An antibody Fv against a Pseudoalteromonas UrcA family protein

The starting design is an antibody Fv that lies across a largely helical face of a UrcA family protein from Pseudoalteromonas. All structures and binding effects here are model predictions, not experimental findings.

Target: MKKMIILIASVISIGYYLNAKASQSSFKKETEVKTFSDIYYKIETSSVSIDEIIIGATEFALTMCADRSYQEALGNTVQSCNHHFKMTKDRCASYLIKNSQRFYKDKTKVTLLTERFINCVS

Starting design: VH: QVQLVQSGAEVKKPGASVKVSCKASGYTFKKSSINWMRQAPGQGLEWMGWILSEFGLTTYADKFQGRVTFTLDTSISTAYMELSRLRSDDTAVYYCARGDGPFKPPFPGLDIWGQGTLVTVSS VL: DVVMTQSPLSLPVTLGQPASISCRSSQSLSNNRFLRIYHWYLQKPGQSPQLLIYLIFKRASGVPDRFSGSGSGTDFTLKISRVEAEDVGVYYCMQTGLIRSTFGQGTKLEIK

Predicted complex (target, then binder):
């Protein structure tokens, strides 16, 4: 009786350890979204949040502002482009968040949301 | 030498489908987009849409939405355009062209074009 | 959707004379900080189109300096300072947004 109870407890304890280790090993690192293209890399293995879409779209917008040749062709400056973005980004971000889901996996929908944000801050 | 080489001319009946290939060489195919255009006889250029090679991201012009599909085979640097439920007014020369897509300023436009593929739709 | 309207649609020109082609966007260039990119293409008889001008004013590789581009607001202009026989063909303006592009109707340049 006593030896069988110890054996059962040991098997149960090993089972908890192995299950806990298996659960721990299933965690994956996710791509941190810093750039516009990072959104599309992340979608290949996971989903992106609306906040991450806005982070990537912001990086795109600031990259376009930093292209002096392009801004000059449009009659702008790097500084005036950056200023306009700063004055509009929070309103446009709030509008997008209010009218969207929390997470997306569809590349086409993500691209349309990005275009919507960029059009708003234009 | 950078080039895009398209498949040969095709004759189709109304209601059929056509699949045009566009094989890229001389550049990094995955870092670019392929745009598809058509030109009916005596008419202007019409943008059909594009596919971004790196992500397989597609956009179709509204006129072609639901009838056109763009695909890739990156192992052979080839893009495909398939147009279904063909009509006689789909008779045109179909072009592929390389672009960088929206992710890379300064956006140098469609700098390399295929030779074109004549698709004739007749009964 | 952006509509690109070209003028004229037909342009007969005497050799050695200047030519000008206009393209009008349905949307103002002044609101185009990030999304509105404009190019010009030439399709010579029997050939595929070729990039002529990109980003409003920049000449593509191998394009002679007699070609120039400009734009303001919704109006874009391609100029040829002296038309040569090799300039014959159909000229297209194109607008490229983030995910969509649109061609103008084309302008046929021919020698009279």
């Amino acid at each position: 009786m006593k030896k069988m109870i110890i054996l059962i407890a040991s098997v149960i304890s090993i089972g908890y350890y192995l299950n806990a280790k298996a659960s721990q090993s299933s965690f994956k690192k996710e791509t941190e979204v810093k750039t516009f293209s990072d959104i599309y890399y992340k979608i290949e293995t996971s989903s992106v949040s609306i906040d991450e879409i806005i982070i990537g779209a912001t990086e795109f917008a600031l990259t376009m502002c930093a292209d002096r040749s392009y801004q000059e062709a449009l009659g702008n400056t790097v500084q005036s482009c950056n200023h306009h973005f700063k004055m509009t980004k929070d309103r446009c971000a709030s509008y997008l968040i209010k009218n969207s889901q929390r997470f997306y996996k569809d590349k086409t929908k993500v691209t349309l949301l990005t275009e919507r944000f960029i059009n708003c801050v234009s | 030498q950078v080039q895009l080489v398209q498949s040969g001319a095709e004759v189709k009946k109304p209601g059929a489908s056509v699949k045009v290939s566009c094989k890229a060489s001389g550049y990094t195919f995955k870092k670019s987009s392929i745009n598809w255009m058509r030109q009916a006889p005596g008419q202007g250029l019409e943008w059909m849409g594009w596919i971004l090679s790196e992500f397989g991201l597609t956009t179709y012009a509204d006129k072609f939405q639901g009838r056109v599909t763009f695909t890739l085979d990156t192992s052979i640097s080839t893009a495909y355009m398939e147009l279904s439920r063909l009509r006689s007014d789909d008779t045109a020369v179909y072009y592929c062209a390389r672009g960088d897509g929206p992710f890379k300023p300064p956006f140098p436009g469609l700098d390399i074009w295929g030779q074109g593929t004549l698709v004739t739709v007749s009964s | 959707d952006v509509v690109m309207t070209q003028s004229p649609l037909s342009l007969p020109v005497t050799l050695g004379q200047p030519a000008s082609i206009s393209c009008r966007s349905s949307q103002s260039l002044s609101n185009n900080r990030f999304l509105r990119i404009y190019h010009w293409y030439l399709q010579k008889p029997g050939q595929s189109p070729q990039l002529l001008i990109y980003l409003i004013f920049k000449r593509a590789s191998g394009v002679p300096d007699r070609f120039s581009g400009s734009g303001s607001g919704t109006d874009f202009t391609l100029k040829i300072s002296r038309v040569e026989a090799e300039d014959v063909g159909v000229y297209y303006c194109m607008q490229t947004g983030l995910i969509r592009s649109t061609f103008g109707q084309g302008t046929k340049l021919e020698i009279k």

Binder residues carry H: or L: for the heavy or light chain, target residues have no prefix, and numbering is sequential along each chain. On the heavy side, H:Phe55 and H:Phe103 cover the helix bearing Phe36, Tyr40 and Tyr41. On the light side, L:Phe34 sits in a hydrophobic pocket around Met64 and Ile118, CDR-L2 lies along Tyr70 and Ala73, and CDR-L3 meets Phe60 and Glu115.

The first variant changes H:phenylalanine 103 to aspartate and L:leucine 98 to histidine, which on this prediction would make binding far weaker. In the parent, meaning the best design so far, H:Phe103 rests against Phe36 and Tyr40, and L:Leu98 against Phe36, Phe60, Thr114 and Glu115. The variant cannot be placed reliably. Polar groups may suit this aromatic patch poorly, but either substitution could be responsible.

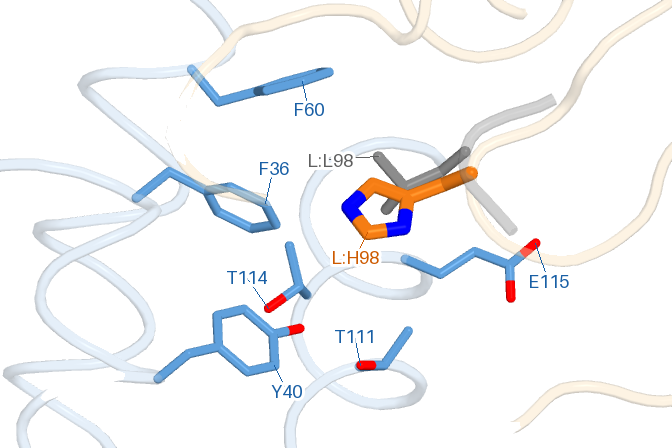
L:leucine 98 (gray) to histidine (orange), with target residues including Phe36, Phe60 and Glu115 in blue. Here and below, any dashes link polar atoms that lie close in one sampled model; the text follows the consensus of the predictions, so the two can differ.

If the binder changes L:phenylalanine 34 to histidine and L:leucine 98 to arginine, the complex is expected to form far less readily. The parent's L:Phe34 nestles among Ala61, Met64, Cys65, Cys81, Ile118, Val121 and Ser122. Again no trustworthy pose emerges, so I can only suspect the cost of bringing polar groups into hydrophobic sites.

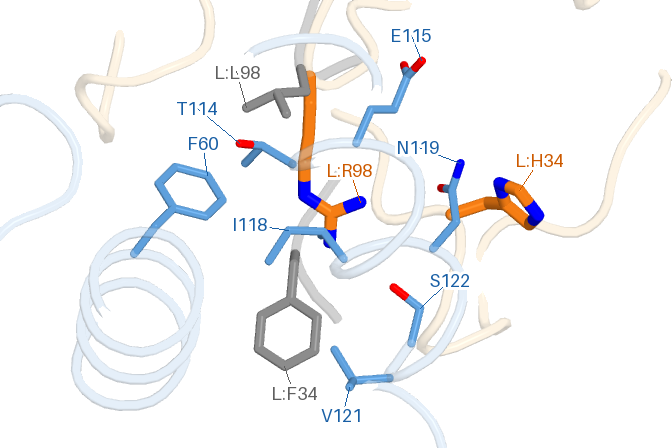
L:phenylalanine 34 to histidine and L:leucine 98 to arginine, laid onto the parent's pose near Phe60, Glu115 and Ile118.

With L:phenylalanine 34 to valine, the modelled grip is about the same. Valine keeps Ala61, Met64 and Ile118 while giving up the rest of the pocket. That suggests a smaller hydrophobic group is enough here, though the parent keeps its phenylalanine.

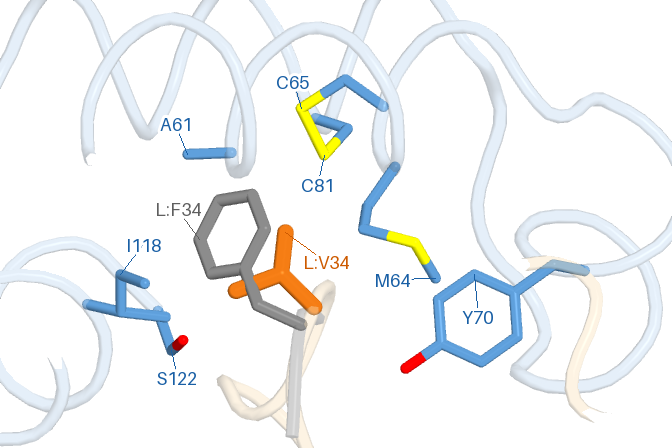
L:phenylalanine 34 to valine, with Ala61, Met64, Cys65 and Ile118.

The variant with L:leucine 35 to glutamine and L:leucine 98 to lysine is predicted to bind less avidly than the parent. L:Gln35 trades packing against Ile118 for a hydrogen bond to Asn119 and a backbone hydrogen bond to Tyr70. L:Lys98 leaves Phe36 and Phe60, forming a salt bridge with Glu115 and a hydrogen bond to Asn119. The pose shifts, and the new polar bonds apparently do not repay the lost packing.

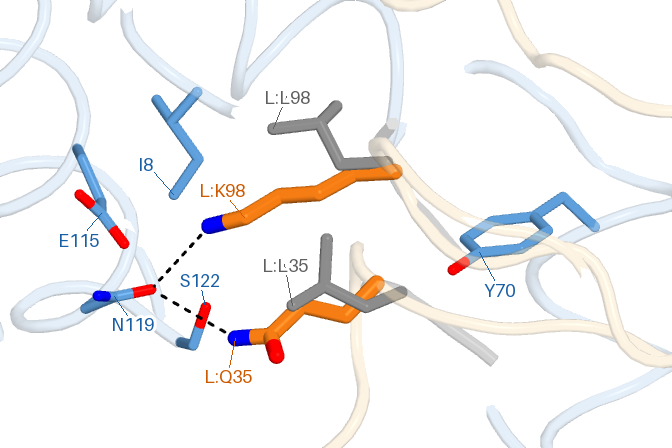
L:leucine 35 to glutamine and L:leucine 98 to lysine, with the parent laid onto the new pose near Tyr70, Glu115 and Asn119.

Relative to the parent, L:arginine 33 to asparagine with L:isoleucine 99 to leucine is computed to bind about the same. The arginine lay against Cys81 and His84 with a backbone hydrogen bond to Gln71, whereas asparagine touches Leu74. L:Leu99 keeps Thr111 and Glu115 and adds Leu112. The substitutions may be neutral or may cancel, and neither is kept.

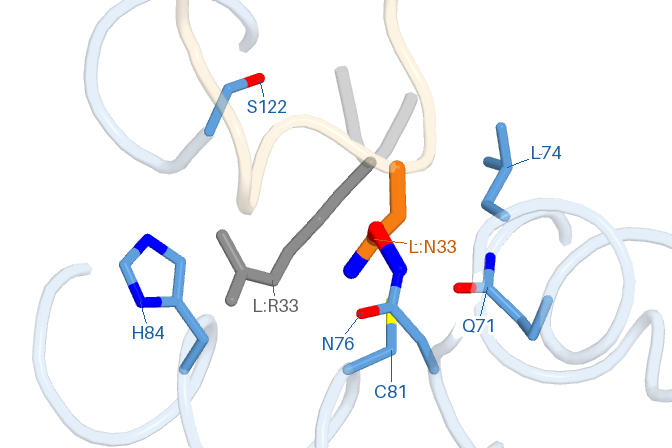
L:arginine 33 to asparagine, with Gln71, Leu74, Cys81 and His84.

On this prediction, L:arginine 33 to phenylalanine would make binding stronger. The backbone bond to Gln71 survives, and the ring extends the packing from Cys81 and His84 to Asn76 and Ser80. A flat, neutral group probably covers this surface better than a flexible, charged one. CDR-H3 also resettles, with H:Phe103 leaving Tyr40 for Phe60, Thr114 and Glu115. This variant becomes the parent.

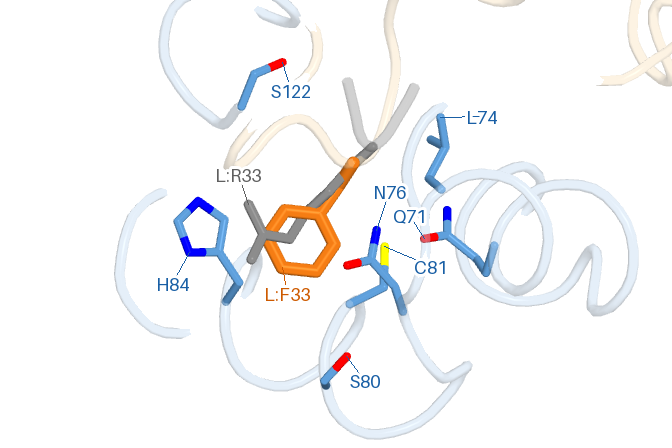
L:arginine 33 to phenylalanine, with Gln71, Asn76, Ser80, Cys81 and His84.

If this parent changes L:isoleucine 99 to alanine, the complex is predicted to form far less readily. Isoleucine leans on Glu115, which alanine scarcely reaches, and H:Phe103 loses Thr114 and Glu115. The penalty is large for so modest a contact, so the isoleucine's bulk may also support the neighbouring loops.

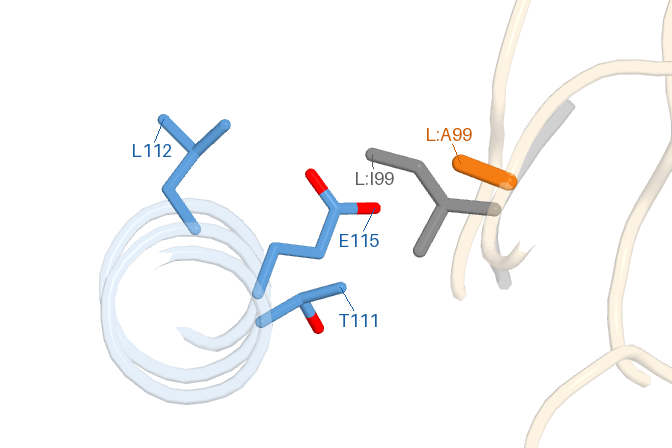
L:isoleucine 99 to alanine, with Thr111, Leu112 and Glu115.

With L:leucine 35 to glycine and L:leucine 98 to phenylalanine, the binder is expected to grip better. Glycine gives up the leucine's contact with Asn119 but keeps the backbone hydrogen bond to Tyr70 seen in this parent. Where L:Leu98 touched Phe60 and Ile118, the ring lies against Phe60, Thr114 and Glu115, and H:Phe103 returns to Tyr40. Aromatic packing and a more pliable CDR-L1 could each help, but their effects cannot be separated. Both substitutions pass into the new parent.

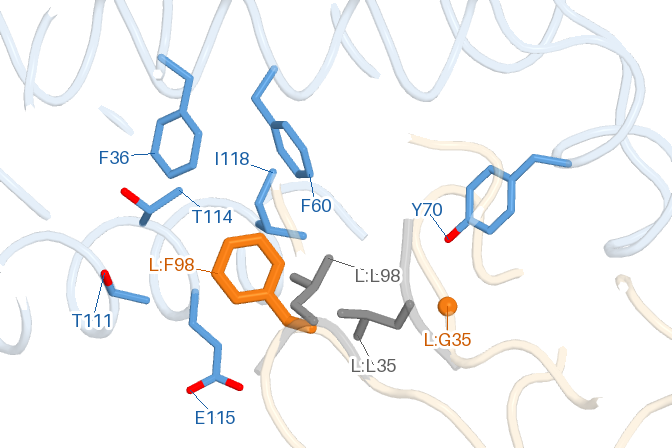
L:leucine 35 to glycine and L:leucine 98 to phenylalanine, with Phe60, Tyr70, Thr114 and Glu115.

The variant with H:phenylalanine 55 to glutamine should, as modelled, bind less avidly than the parent. The backbone hydrogen bond to Lys107 remains, but packing against Ser37, Tyr40 and Tyr41 disappears. Glutamine presumably offers the tyrosines too little nonpolar surface.

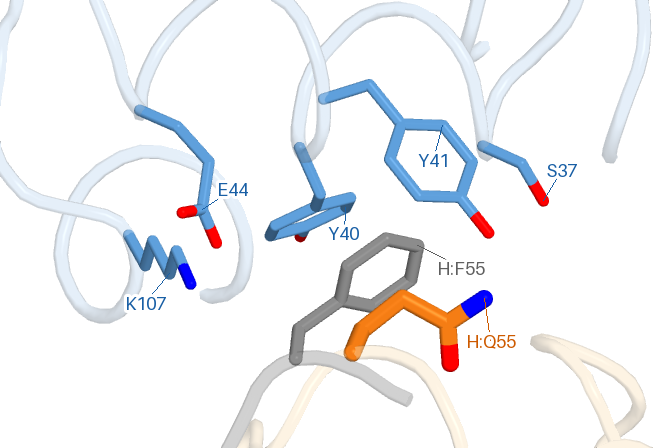
H:phenylalanine 55 to glutamine, with Ser37, Tyr40, Tyr41 and Lys107.

Relative to the parent, H:phenylalanine 55 to histidine is predicted to bind worse. Histidine retains the phenylalanine's partners and adds a hydrogen bond to Ser37, while L:Asn31 gains one to Ser122. The contacts do not explain the loss. Perhaps the smaller, more polar ring costs more to strip of water.

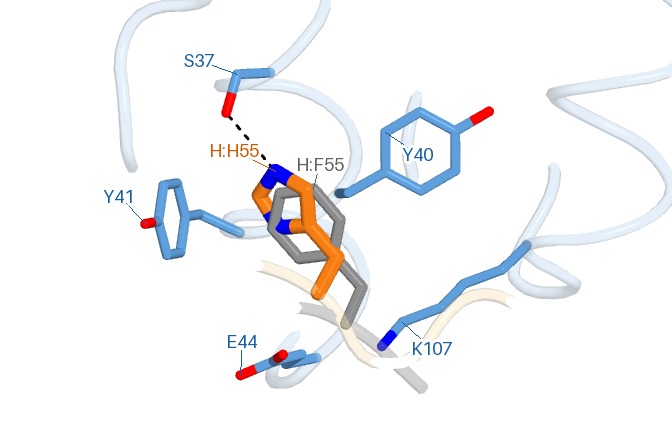
H:phenylalanine 55 to histidine, with Ser37, Tyr40, Tyr41 and Lys107.

On this prediction, L:arginine 36 to proline with L:isoleucine 37 to valine would leave binding much as it is. Arginine and proline alike only graze Leu74, and valine keeps the isoleucine's contact with Tyr70 while losing Leu74. Little seems to depend on these differences, and the parent stands.

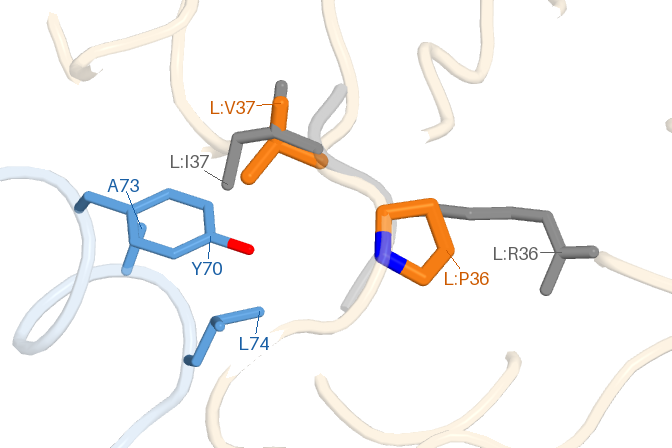
L:arginine 36 to proline and L:isoleucine 37 to valine, with Tyr70, Ala73 and Leu74.

If the binder reverts L:phenylalanine 33 to arginine, the complex is expected to form less readily. Arginine holds Gln71, Cys81 and His84 but lets go of Asn76 and Ser80. This mirrors the forward substitution and supports the idea that the ring's broader coverage matters.

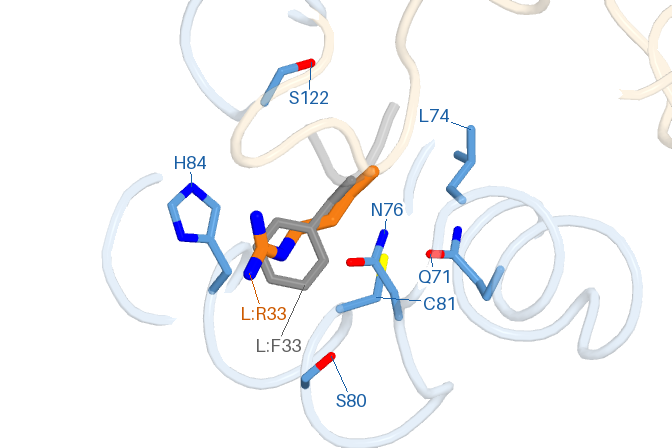
L:phenylalanine 33 to arginine, with Asn76, Ser80, Cys81 and His84.

With L:phenylalanine 98 to arginine, the modelled grip is far worse. Arginine abandons Phe60, Thr114 and Glu115 to lie against Ile118 and hydrogen bond to Asn119. Elsewhere, H:Phe103 loses Tyr40 and L:Phe34 loses Phe85. As a lone substitution, this is the clearest sign that the site prefers a hydrophobic group to a positive charge, despite the nearby glutamate.

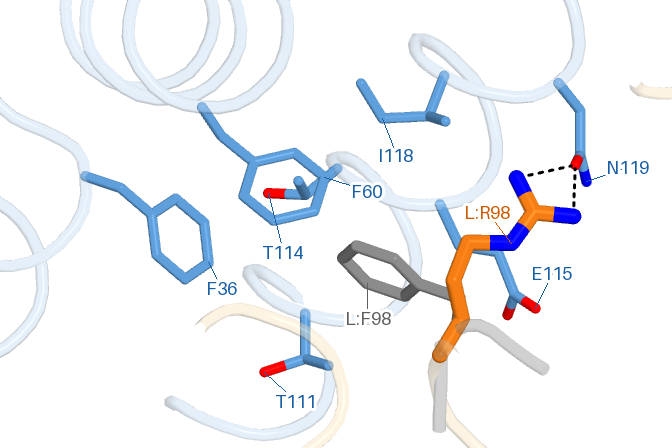
L:phenylalanine 98 to arginine, with Phe60, Glu115, Ile118 and Asn119.

The variant with L:phenylalanine 33 to leucine is predicted to bind about as avidly as the parent. Leucine keeps the backbone bond to Gln71 but turns from Asn76, Ser80 and His84 into the pocket, reaching Phe85 and Val121 and taking over Ala61 and Cys65 from L:Phe34. L:Asn32 now covers His84. The loop seems to have a comparable alternative arrangement, and the parent is retained.

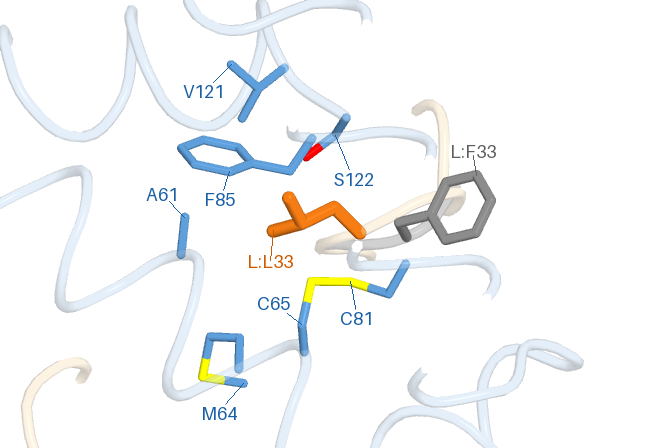
L:phenylalanine 33 to leucine, with Ala61, Cys65, Cys81, Phe85 and Val121.

Relative to the parent, H:glutamate 54 to valine with L:isoleucine 99 to lysine is computed to bind far worse. The glutamate rested on Tyr41 and hydrogen bonded to it, whereas valine finds no lasting partner. Lysine replaces packing against Glu115 with a salt bridge. Either change could do the damage, and the new charge pair does not rescue the variant.

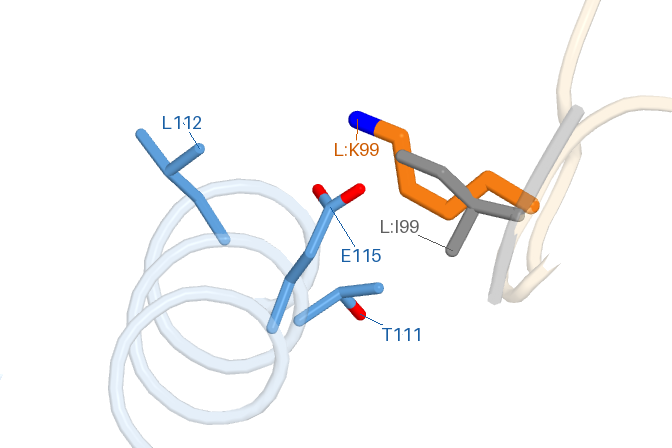
L:isoleucine 99 to lysine, with Thr111, Leu112 and Glu115.

On this prediction, L:isoleucine 56 to tyrosine would make binding weaker. Tyrosine keeps Ala73 and adds Leu74, but L:Ile37 loses Leu74 and L:Leu55 loses Ser69. The larger ring may win its contact by crowding its neighbours.

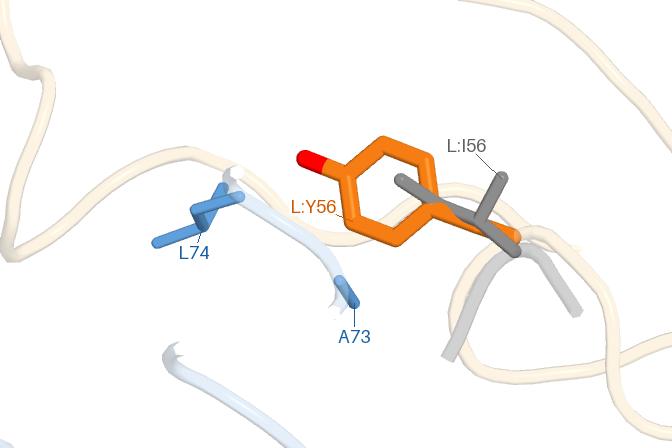
L:isoleucine 56 to tyrosine, with Ala73 and Leu74.

The best design overall carries L:arginine 33 to phenylalanine, L:leucine 35 to glycine and L:leucine 98 to phenylalanine. It is predicted to bind far better than the starting design, with a confidently modelled interface.

Final design: VH: QVQLVQSGAEVKKPGASVKVSCKASGYTFKKSSINWMRQAPGQGLEWMGWILSEFGLTTYADKFQGRVTFTLDTSISTAYMELSRLRSDDTAVYYCARGDGPFKPPFPGLDIWGQGTLVTVSS VL: DVVMTQSPLSLPVTLGQPASISCRSSQSLSNNFFGRIYHWYLQKPGQSPQLLIYLIFKRASGVPDRFSGSGSGTDFTLKISRVEAEDVGVYYCMQTGFIRSTFGQGTKLEIK

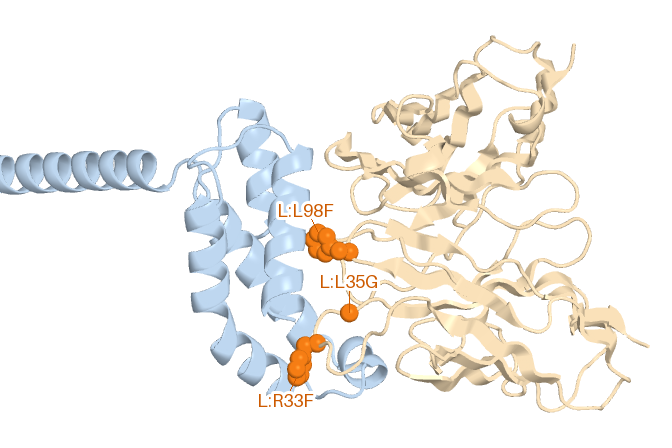
The whole final complex, with the target pale blue, the binder pale orange and the substituted positions L:Phe33, L:Gly35 and L:Phe98 as orange spheres.

Against this target, the predictions favor well-fitted hydrophobic side chains. In CDR-L1 that means phenylalanine or leucine at L:33, and phenylalanine or valine at L:34 in the pocket by Met64 and Ile118. In CDR-L3 they favor a nonpolar group against Phe60, with L:Phe98 alongside L:Gly35 the best pairing tried, and a full-sized aliphatic residue at L:99. On the heavy side they favor H:Phe55 against Tyr40 and Tyr41. H:Glu54 and H:Phe103 also look worth keeping, although each was changed only together with another residue.

The predictions tolerate proline at L:36 with valine at L:37. They argue against positive charge at L:98, alanine at L:99, polar replacements at H:55 and a bulky tyrosine at L:56. More broadly, they disfavor giving up hydrophobic packing to gain a hydrogen bond or a salt bridge around Glu115 and Asn119.